# Swaps in a minibinder against holo-[acyl-carrier-protein] synthase

The target was holo-[acyl-carrier-protein] synthase from Eubacteriales.

Target sequence: MANNLFIRVGTDVIEIKRIRRASRNPKFLANYFSADEIRYLVSRKLSAELIAENYCAKMAFAKAIGTGFRIIRPNEITILRDRIGSPFIITTGRAKMLEEREHYEFNVSVAHCKDYATATVIVNRV

Starting binder sequence: MSDEERRARRRAELGLEAADRATPGLGLDADVTYNPDRRQLEVVVRREDGEPVRAAVDLPPTANTFAALVVVIGAFMHNIVEALAEAREAENS

Modelled complex:
């Protein structure tokens, strides 16, 4: 049996100021973020840094699986933080169906500095 | 740098820019390429104004799970965005 490793990496970078501008429109938040994410972000006072991190994670996810947003929508990818602040991904809708069909596992990292946010997603198969 | 190398780099940069424009998003994009033979990452961050930022780094042997790997790549990307912010401040001075 051949031992073939499946791994894909996606990453993204965004200027936080662009997120501040987009966030003034409530349709941006509703279209790009799940209800669970919006509750999390509101609990963090709609921090532009955290919004930017989560936005980058969705873009990194789409790059990692190679579909872009032609098949899945950004709000089907929920990025939350555990008790120690580590990010994790929950999928719904078509993203969940794809995850189950392909036997994907996801790992995510997020970060920001003063001006930029970034995220990295690794996808592998189990 | 020879003229041929400069032209080849320009074509690669234009190809990366065209691919980014086809991807929906609000800003700049970063691509990470993993070379398993060299255990090396190459990162290209395209900027709206200026040369792309490129970096390559060897992965440590201790990055042997996907959770550990994402942390290593994430720390590297954090350093990249700090470098981008510093370069932007220097350009604005």

All structures and effects on binding were computed, not measured.

## Round 1: Asp29Glu/Val45Phe

Binder Asp29, in strand 1, formed a salt bridge with target Lys63, while Val45, in strand 2, had no lasting target contact. Introduced into the starting binder, Asp29Glu/Val45Phe was predicted to be neutral for binding, so the start remained the baseline.

Glu29 only grazed Lys63, and Phe45 found no partner. The pose shifted, and the backbone hydrogen bond of binder Ala30 moved from target Lys63 to Thr11. New packing of binder Met77 on Thr11 may have helped offset the losses.

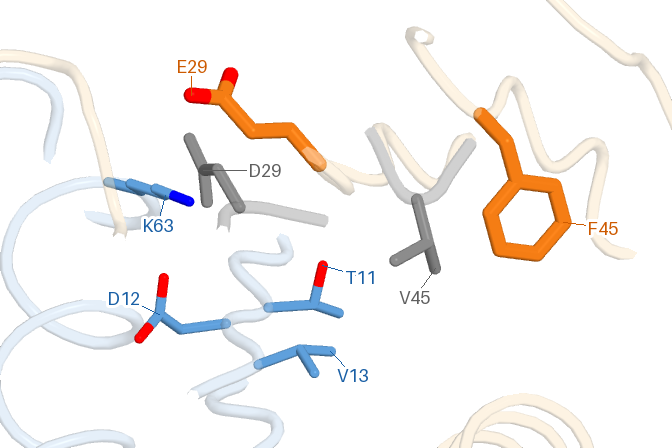
Asp29Glu/Val45Phe near target Thr11, Asp12 and Lys63, with old side chains gray, new ones orange and target residues blue. The close-ups each come from a single predicted structure, whose polar contacts are dashed; the text goes by what most predictions agree on, which may be fewer bonds.

## Round 2: Leu26Pro

Leu26, in a binder loop, rested against target Ile14, Phe28 and Tyr55. In the prediction, Leu26Pro made the binder stickier toward the target, and it became the baseline.

Pro26 held no stable contact, but binder Pro24 now lay against target Ile14, Ile19 and Phe28. Proline restricts the backbone and may have reshaped the loop so that a neighbour covered this hydrophobic patch.

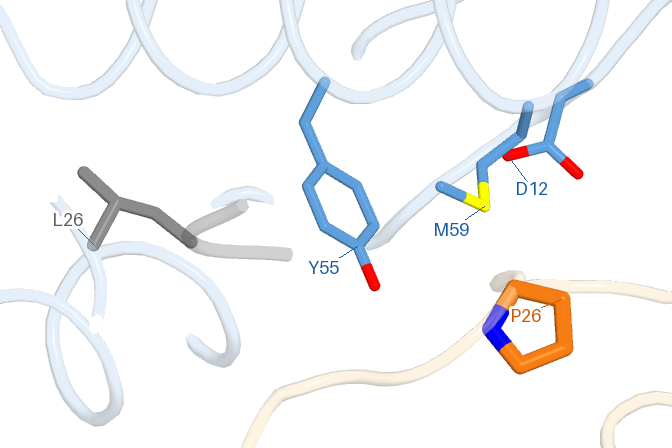
Leu26Pro near target Asp12, Tyr55 and Met59, with the old binder laid onto the new pose.

## Round 3: Phe66Ile

Binder Phe66, in helix 3, touched target Leu5, Ile7, Ile122 and Asn124. It was changed to isoleucine, and the computed outcome was no change in binding. The baseline stood.

Ile66 kept Ile7 and Ile122 and added target Asn107, suggesting that the aromatic ring was dispensable.

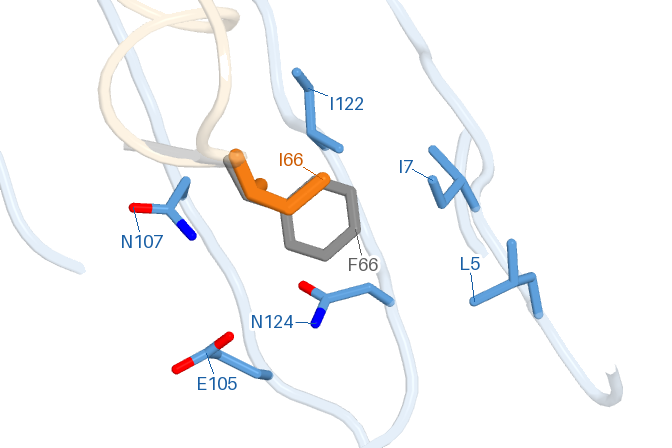
Phe66Ile among target Leu5, Ile7, Asn107, Ile122 and Asn124.

## Round 4: Ala12Gly

Binder Ala12, in helix 1, made a backbone hydrogen bond to target Arg70. The Ala12Gly variant was no different from the baseline in predicted binding and was set aside. Glycine kept the bond, which evidently did not need the methyl group.

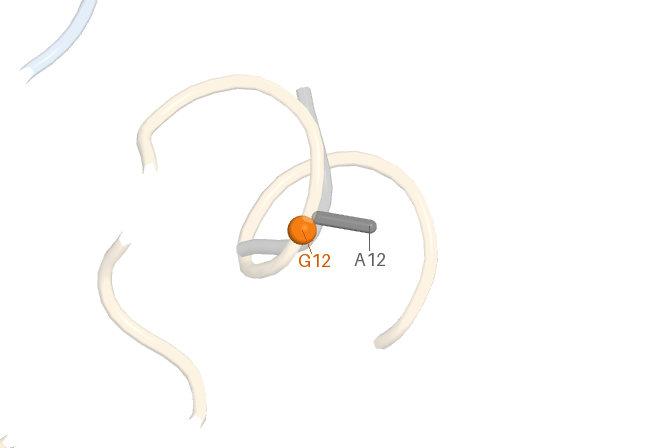
Ala12Gly, with no target residue near enough to be drawn.

## Round 5: Arg88Lys

Binder Arg88, in helix 3, formed a salt bridge with target Glu15 and sat near the like charge of Lys17. Arg88Lys was modelled as a neutral change and was not kept. Lysine reproduced both interactions, so either positive side chain appeared to serve.

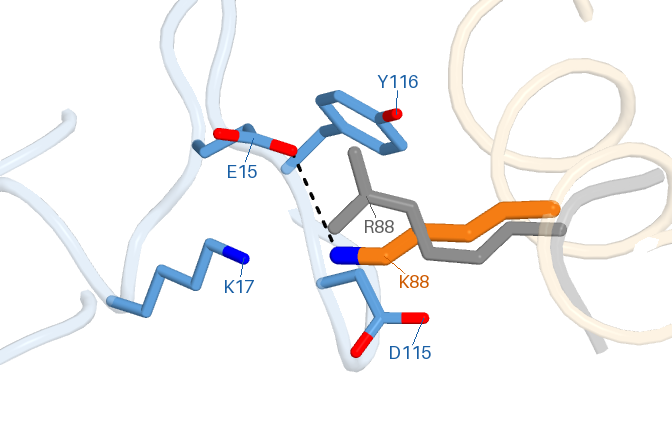
Arg88Lys beside target Glu15 and Lys17.

## Round 6: Phe66Pro

Binder Phe66 still lay against target Leu5, Ile7, Ile122 and Asn124. In this round, Phe66Pro rendered the binder stickier in the model and was carried forward.

Of those partners, Pro66 retained only Asn124. Binder Val32 also lost target Val9, and binder Val70 lost a backbone hydrogen bond to target Ser109. The contacts did not explain the gain. Since isoleucine had been neutral, an effect of proline on the backbone was one possibility.

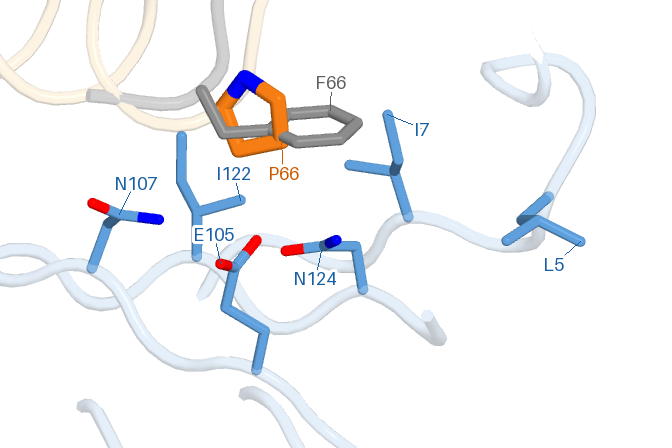
Phe66Pro among target Leu5, Ile7, Ile122 and Asn124.

## Round 7: Glu82Asp

Binder Glu82, in helix 3, only brushed target Cys113. It was shortened to aspartate, with no change in predicted binding, and the baseline held. Asp82 made the same marginal contact, as might be expected at the rim of an interface.

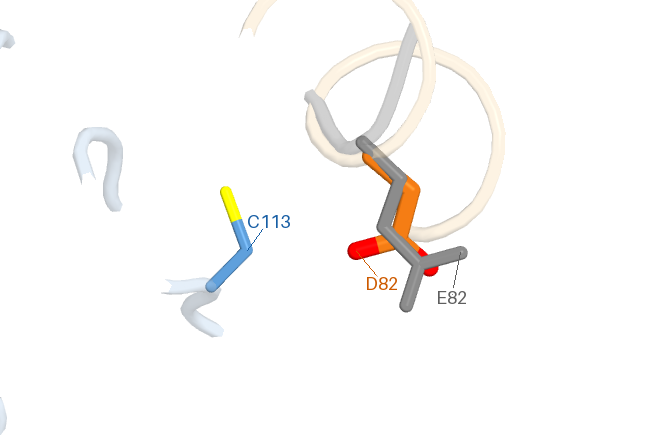
Glu82Asp beside target Cys113.

## Round 8: Ala19Gly/Val81Gln

Binder Ala19, in helix 2, had no persistent target contact, whereas Val81, in helix 3, nestled among target Val13, Cys113, Tyr116 and Thr118. The Ala19Gly/Val81Gln variant was predicted to be a far weaker binder than the baseline and was dropped.

Gln81 left Val13 and Tyr116 and hydrogen-bonded to the backbone of target His112, while binder His78 lost its own bond there. A long polar side chain probably suited this largely nonpolar site poorly. Glycine might also have loosened helix 2, and neither swap was tried alone.

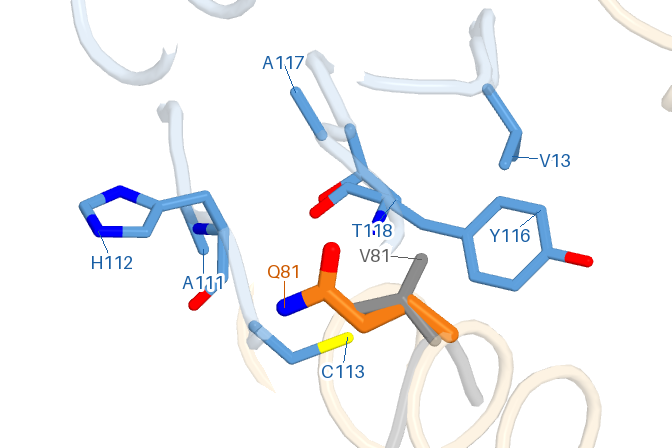
Val81Gln among target Val13, His112, Cys113, Tyr116 and Thr118.

## Round 9: Glu82Val

Binder Glu82 remained in faint contact with target Cys113. Introduced into the baseline, Glu82Val was neutral for computed binding and was not retained. Valine also just skimmed Cys113, suggesting that the negative charge contributed little.

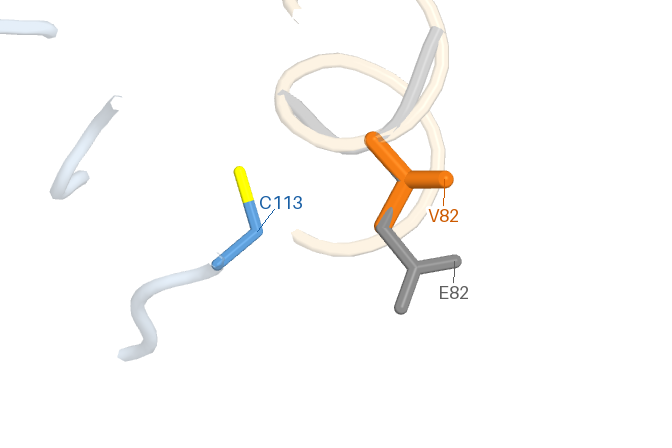
Glu82Val beside target Cys113.

## Round 10: His78Arg

Binder His78, in helix 3, leaned on target Ala111 and hydrogen-bonded to the backbone of His112. His78Arg left the modelled binder no more or less sticky, so histidine stayed.

Arg78 kept the Ala111 contact without the hydrogen bond. Losing that bond therefore seemed unlikely, by itself, to explain the large decline in round 8.

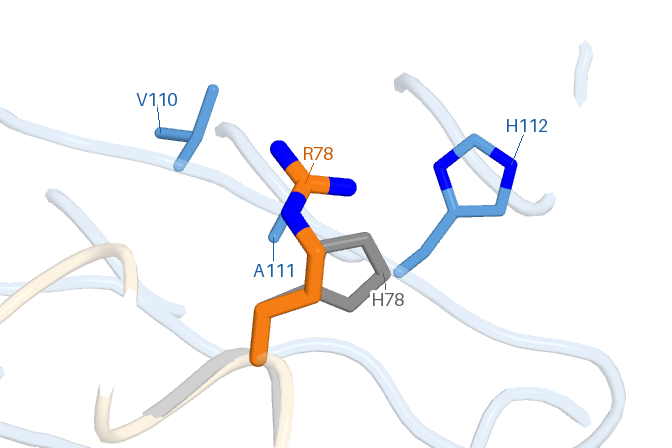
His78Arg near target Val110, Ala111 and His112.

## Round 11: Val32Leu

Binder Val32, in strand 1, sat against target Thr11. It was changed to leucine, and the predicted outcome was an improvement, giving a new baseline.

Leu32 lightly touched both target Val9 and Thr11. Its extra reach may have helped it span this strand surface, although such slight contacts offered only a weak explanation.

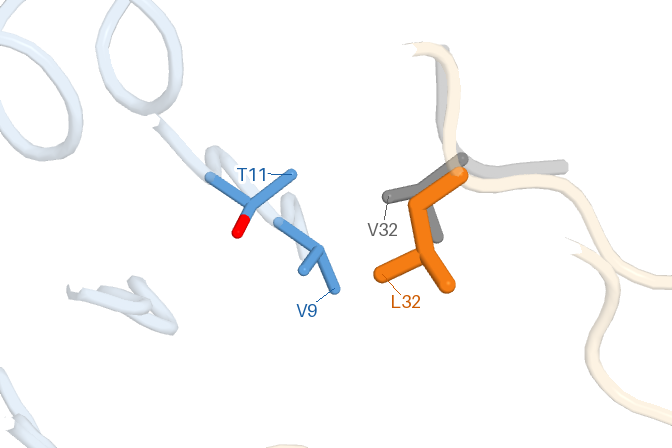
Val32Leu opposite target Val9 and Thr11.

## Round 12: Gly15Lys

Gly15, in a binder loop, grazed target Phe69 and Arg70. The Gly15Lys variant matched the baseline in predicted binding and was not adopted.

Lys15 had no regular partner, and binder Ala12 lost its hydrogen bond to Arg70. Binder Leu32 and Ile73 gained packing against target Val9, so gains and losses may have cancelled.

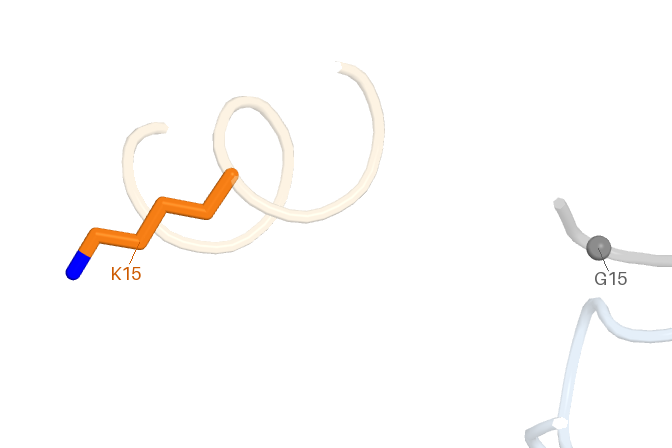
Gly15Lys, with the old binder laid onto the new pose and no target residue near enough to be drawn.

## Round 13: Glu82Gln

Binder Glu82 still only just reached target Cys113. Glu82Gln was computed to be a neutral change, and the baseline stood. Glutamine made the same glancing contact. With aspartate and valine also tolerated, this position appeared to have little influence.

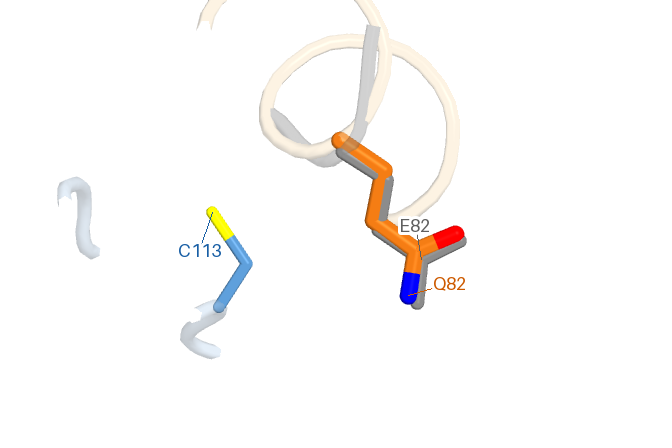
Glu82Gln beside target Cys113.

## Round 14: Thr23Val/Val81Ala

Binder Thr23, in helix 2, touched and hydrogen-bonded to target Tyr32, while binder Val81 contacted target Val13, Cys113, Tyr116 and Thr118. Thr23Val/Val81Ala made the binder neither more nor less sticky in the prediction and was set aside.

Val23 exchanged Tyr32 for target Phe28, and Ala81 kept only faint contact with Cys113 and Tyr116. One swap might have masked the other. Still, the result hinted that position 81 tolerated a small nonpolar residue better than a long polar one.

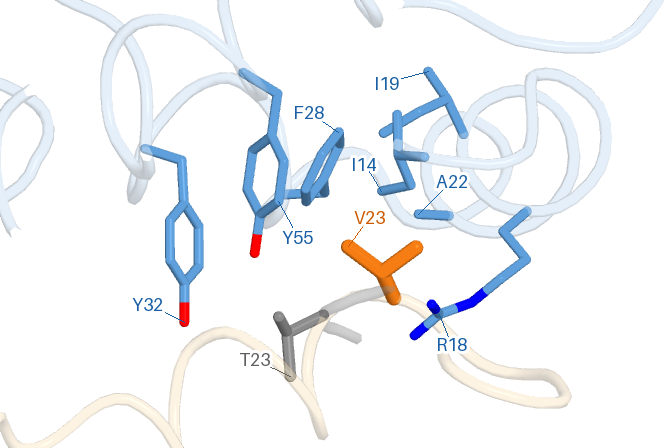
Thr23Val near target Ile14, Ile19, Phe28, Tyr32 and Tyr55.

## Round 15: Leu84Phe

Binder Leu84, in helix 3, rested on target Tyr116. It was replaced by phenylalanine, and the outcome was a decline in predicted binding. Leucine stayed.

Phe84 still met Tyr116, but binder Glu89 came near the like charge of target Asp115, and binder Ala12 lost its bond to target Arg70. The bulkier, stiffer ring may have disturbed how the binder sat.

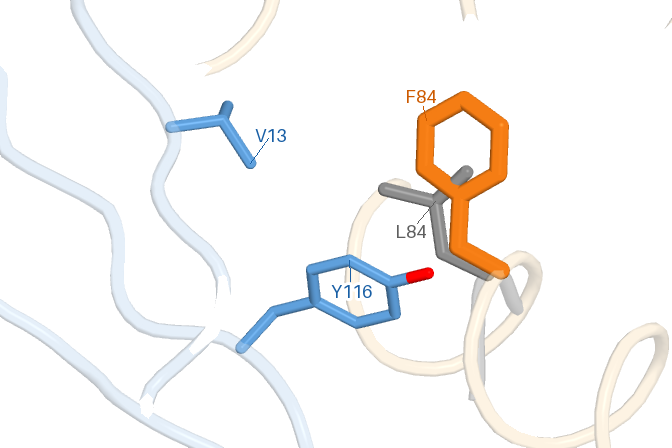
Leu84Phe beside target Val13 and Tyr116.

## Round 16: Ala22Met

Binder Ala22, in helix 2, lay against target Asn25. The Ala22Met variant was indistinguishable from the baseline in modelled binding and was not kept. Methionine merely brushed the target's own Ala22, apparently finding no pocket for its extra length.

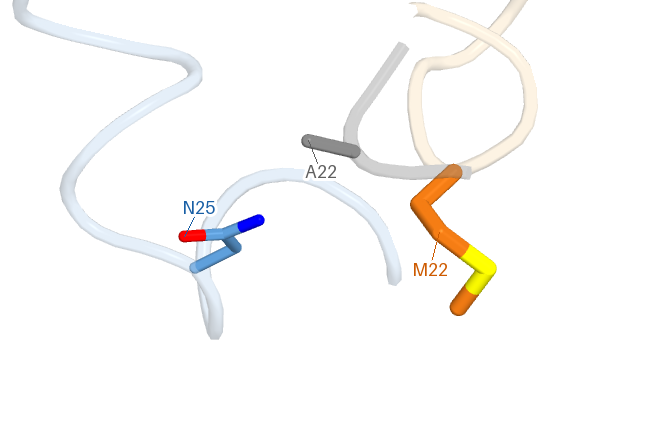
Ala22Met beside target Asn25.

## Round 17: Thr23Leu/Pro24Gly

Binder Thr23 hydrogen-bonded to target Tyr32, and the adjoining loop residue Pro24 covered target Ile14, Arg18, Ile19, Ala22, Phe28 and Tyr55. Introduced into the baseline, Thr23Leu/Pro24Gly was a predicted improvement, and both swaps were carried forward.

Leu23 took over Ile14, Ile19, Phe28 and Tyr55 and made a backbone hydrogen bond to Arg18, which Gly24 only grazed. Binder Leu14 and Leu16 gained contacts with target Gly68 and Phe69, respectively. Leucine plausibly filled the hydrophobic patch better while glycine let the loop adjust, but their contributions were not separated.

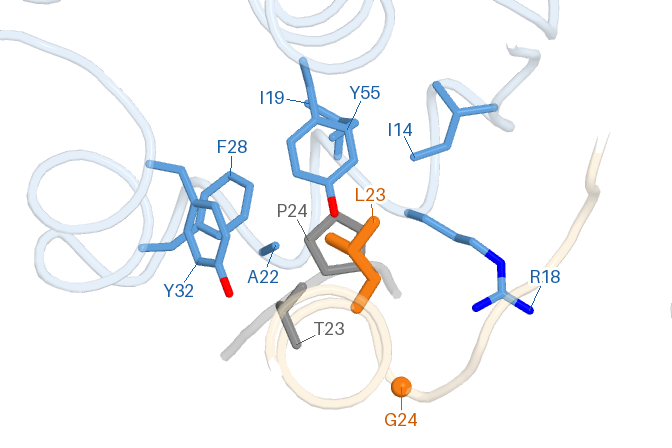
Thr23Leu/Pro24Gly among target Ile14, Arg18, Ile19, Phe28, Tyr32 and Tyr55.

## Round 18: Leu28Gly

Leu28, in a binder loop, was tucked against target Val13 and Tyr116. Leu28Gly rendered the binder less sticky in the prediction and was discarded.

Gly28 scarcely reached target Asp12 and Val13, and binder Leu14 lost its backbone hydrogen bond with target Phe69. Binder Val45 gained contact with Val13, but this probably could not replace the hydrophobic cover that leucine had provided.

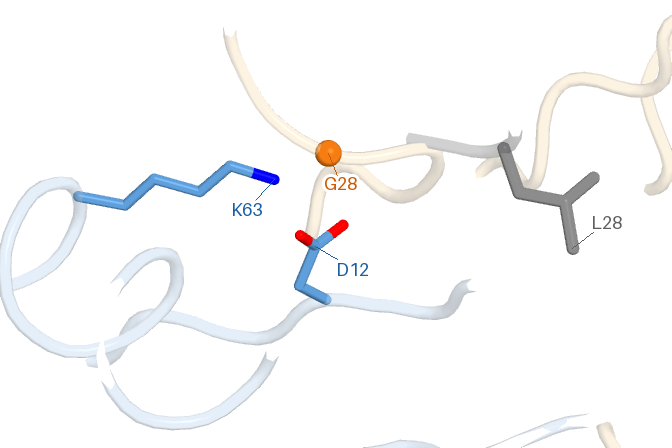
Leu28Gly near target Asp12 and Lys63, with the old binder laid onto the new pose.

## The design with Thr23Leu/Pro24Gly/Leu26Pro/Val32Leu/Phe66Pro

The baseline from round 17 was the best design overall, with far better predicted binding than the start.

Final binder sequence: MSDEERRARRRAELGLEAADRALGGPGLDADLTYNPDRRQLEVVVRREDGEPVRAAVDLPPTANTPAALVVVIGAFMHNIVEALAEAREAENS

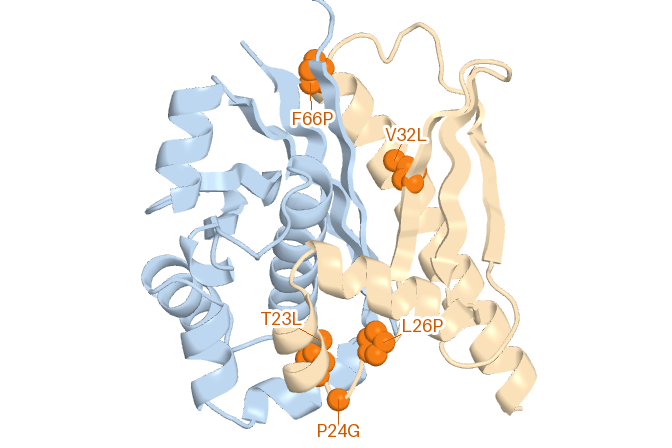
The whole final complex, with the target pale blue, the binder pale orange and side chains that differ from the start as orange spheres.

## What the target wanted from a binder

The predictions favored hydrophobic cover on two target patches. The first, Ile14, Ile19, Phe28 and Tyr55, was best served by binder Leu23, accompanied by Gly24 and Pro26. The second, around Val13 and Tyr116, was covered by the aliphatic side chains of binder Leu28, Val81 and Leu84.

Along the target's strands, the predictions preferred leucine at binder position 32, facing target Val9 and Thr11, and proline at 66, beside target Asn124. Binder Leu69, Val70, Ile73 and Met77 also lined these strands but were never varied. Either arginine or lysine at binder position 88 paired with target Glu15, and position 82 accepted every swap tried.

The predictions argued against removing the side chain of binder Leu28 or enlarging Leu84 to phenylalanine. They argued most strongly against Ala19Gly/Val81Gln, probably because it put a long polar side chain into the second hydrophobic patch.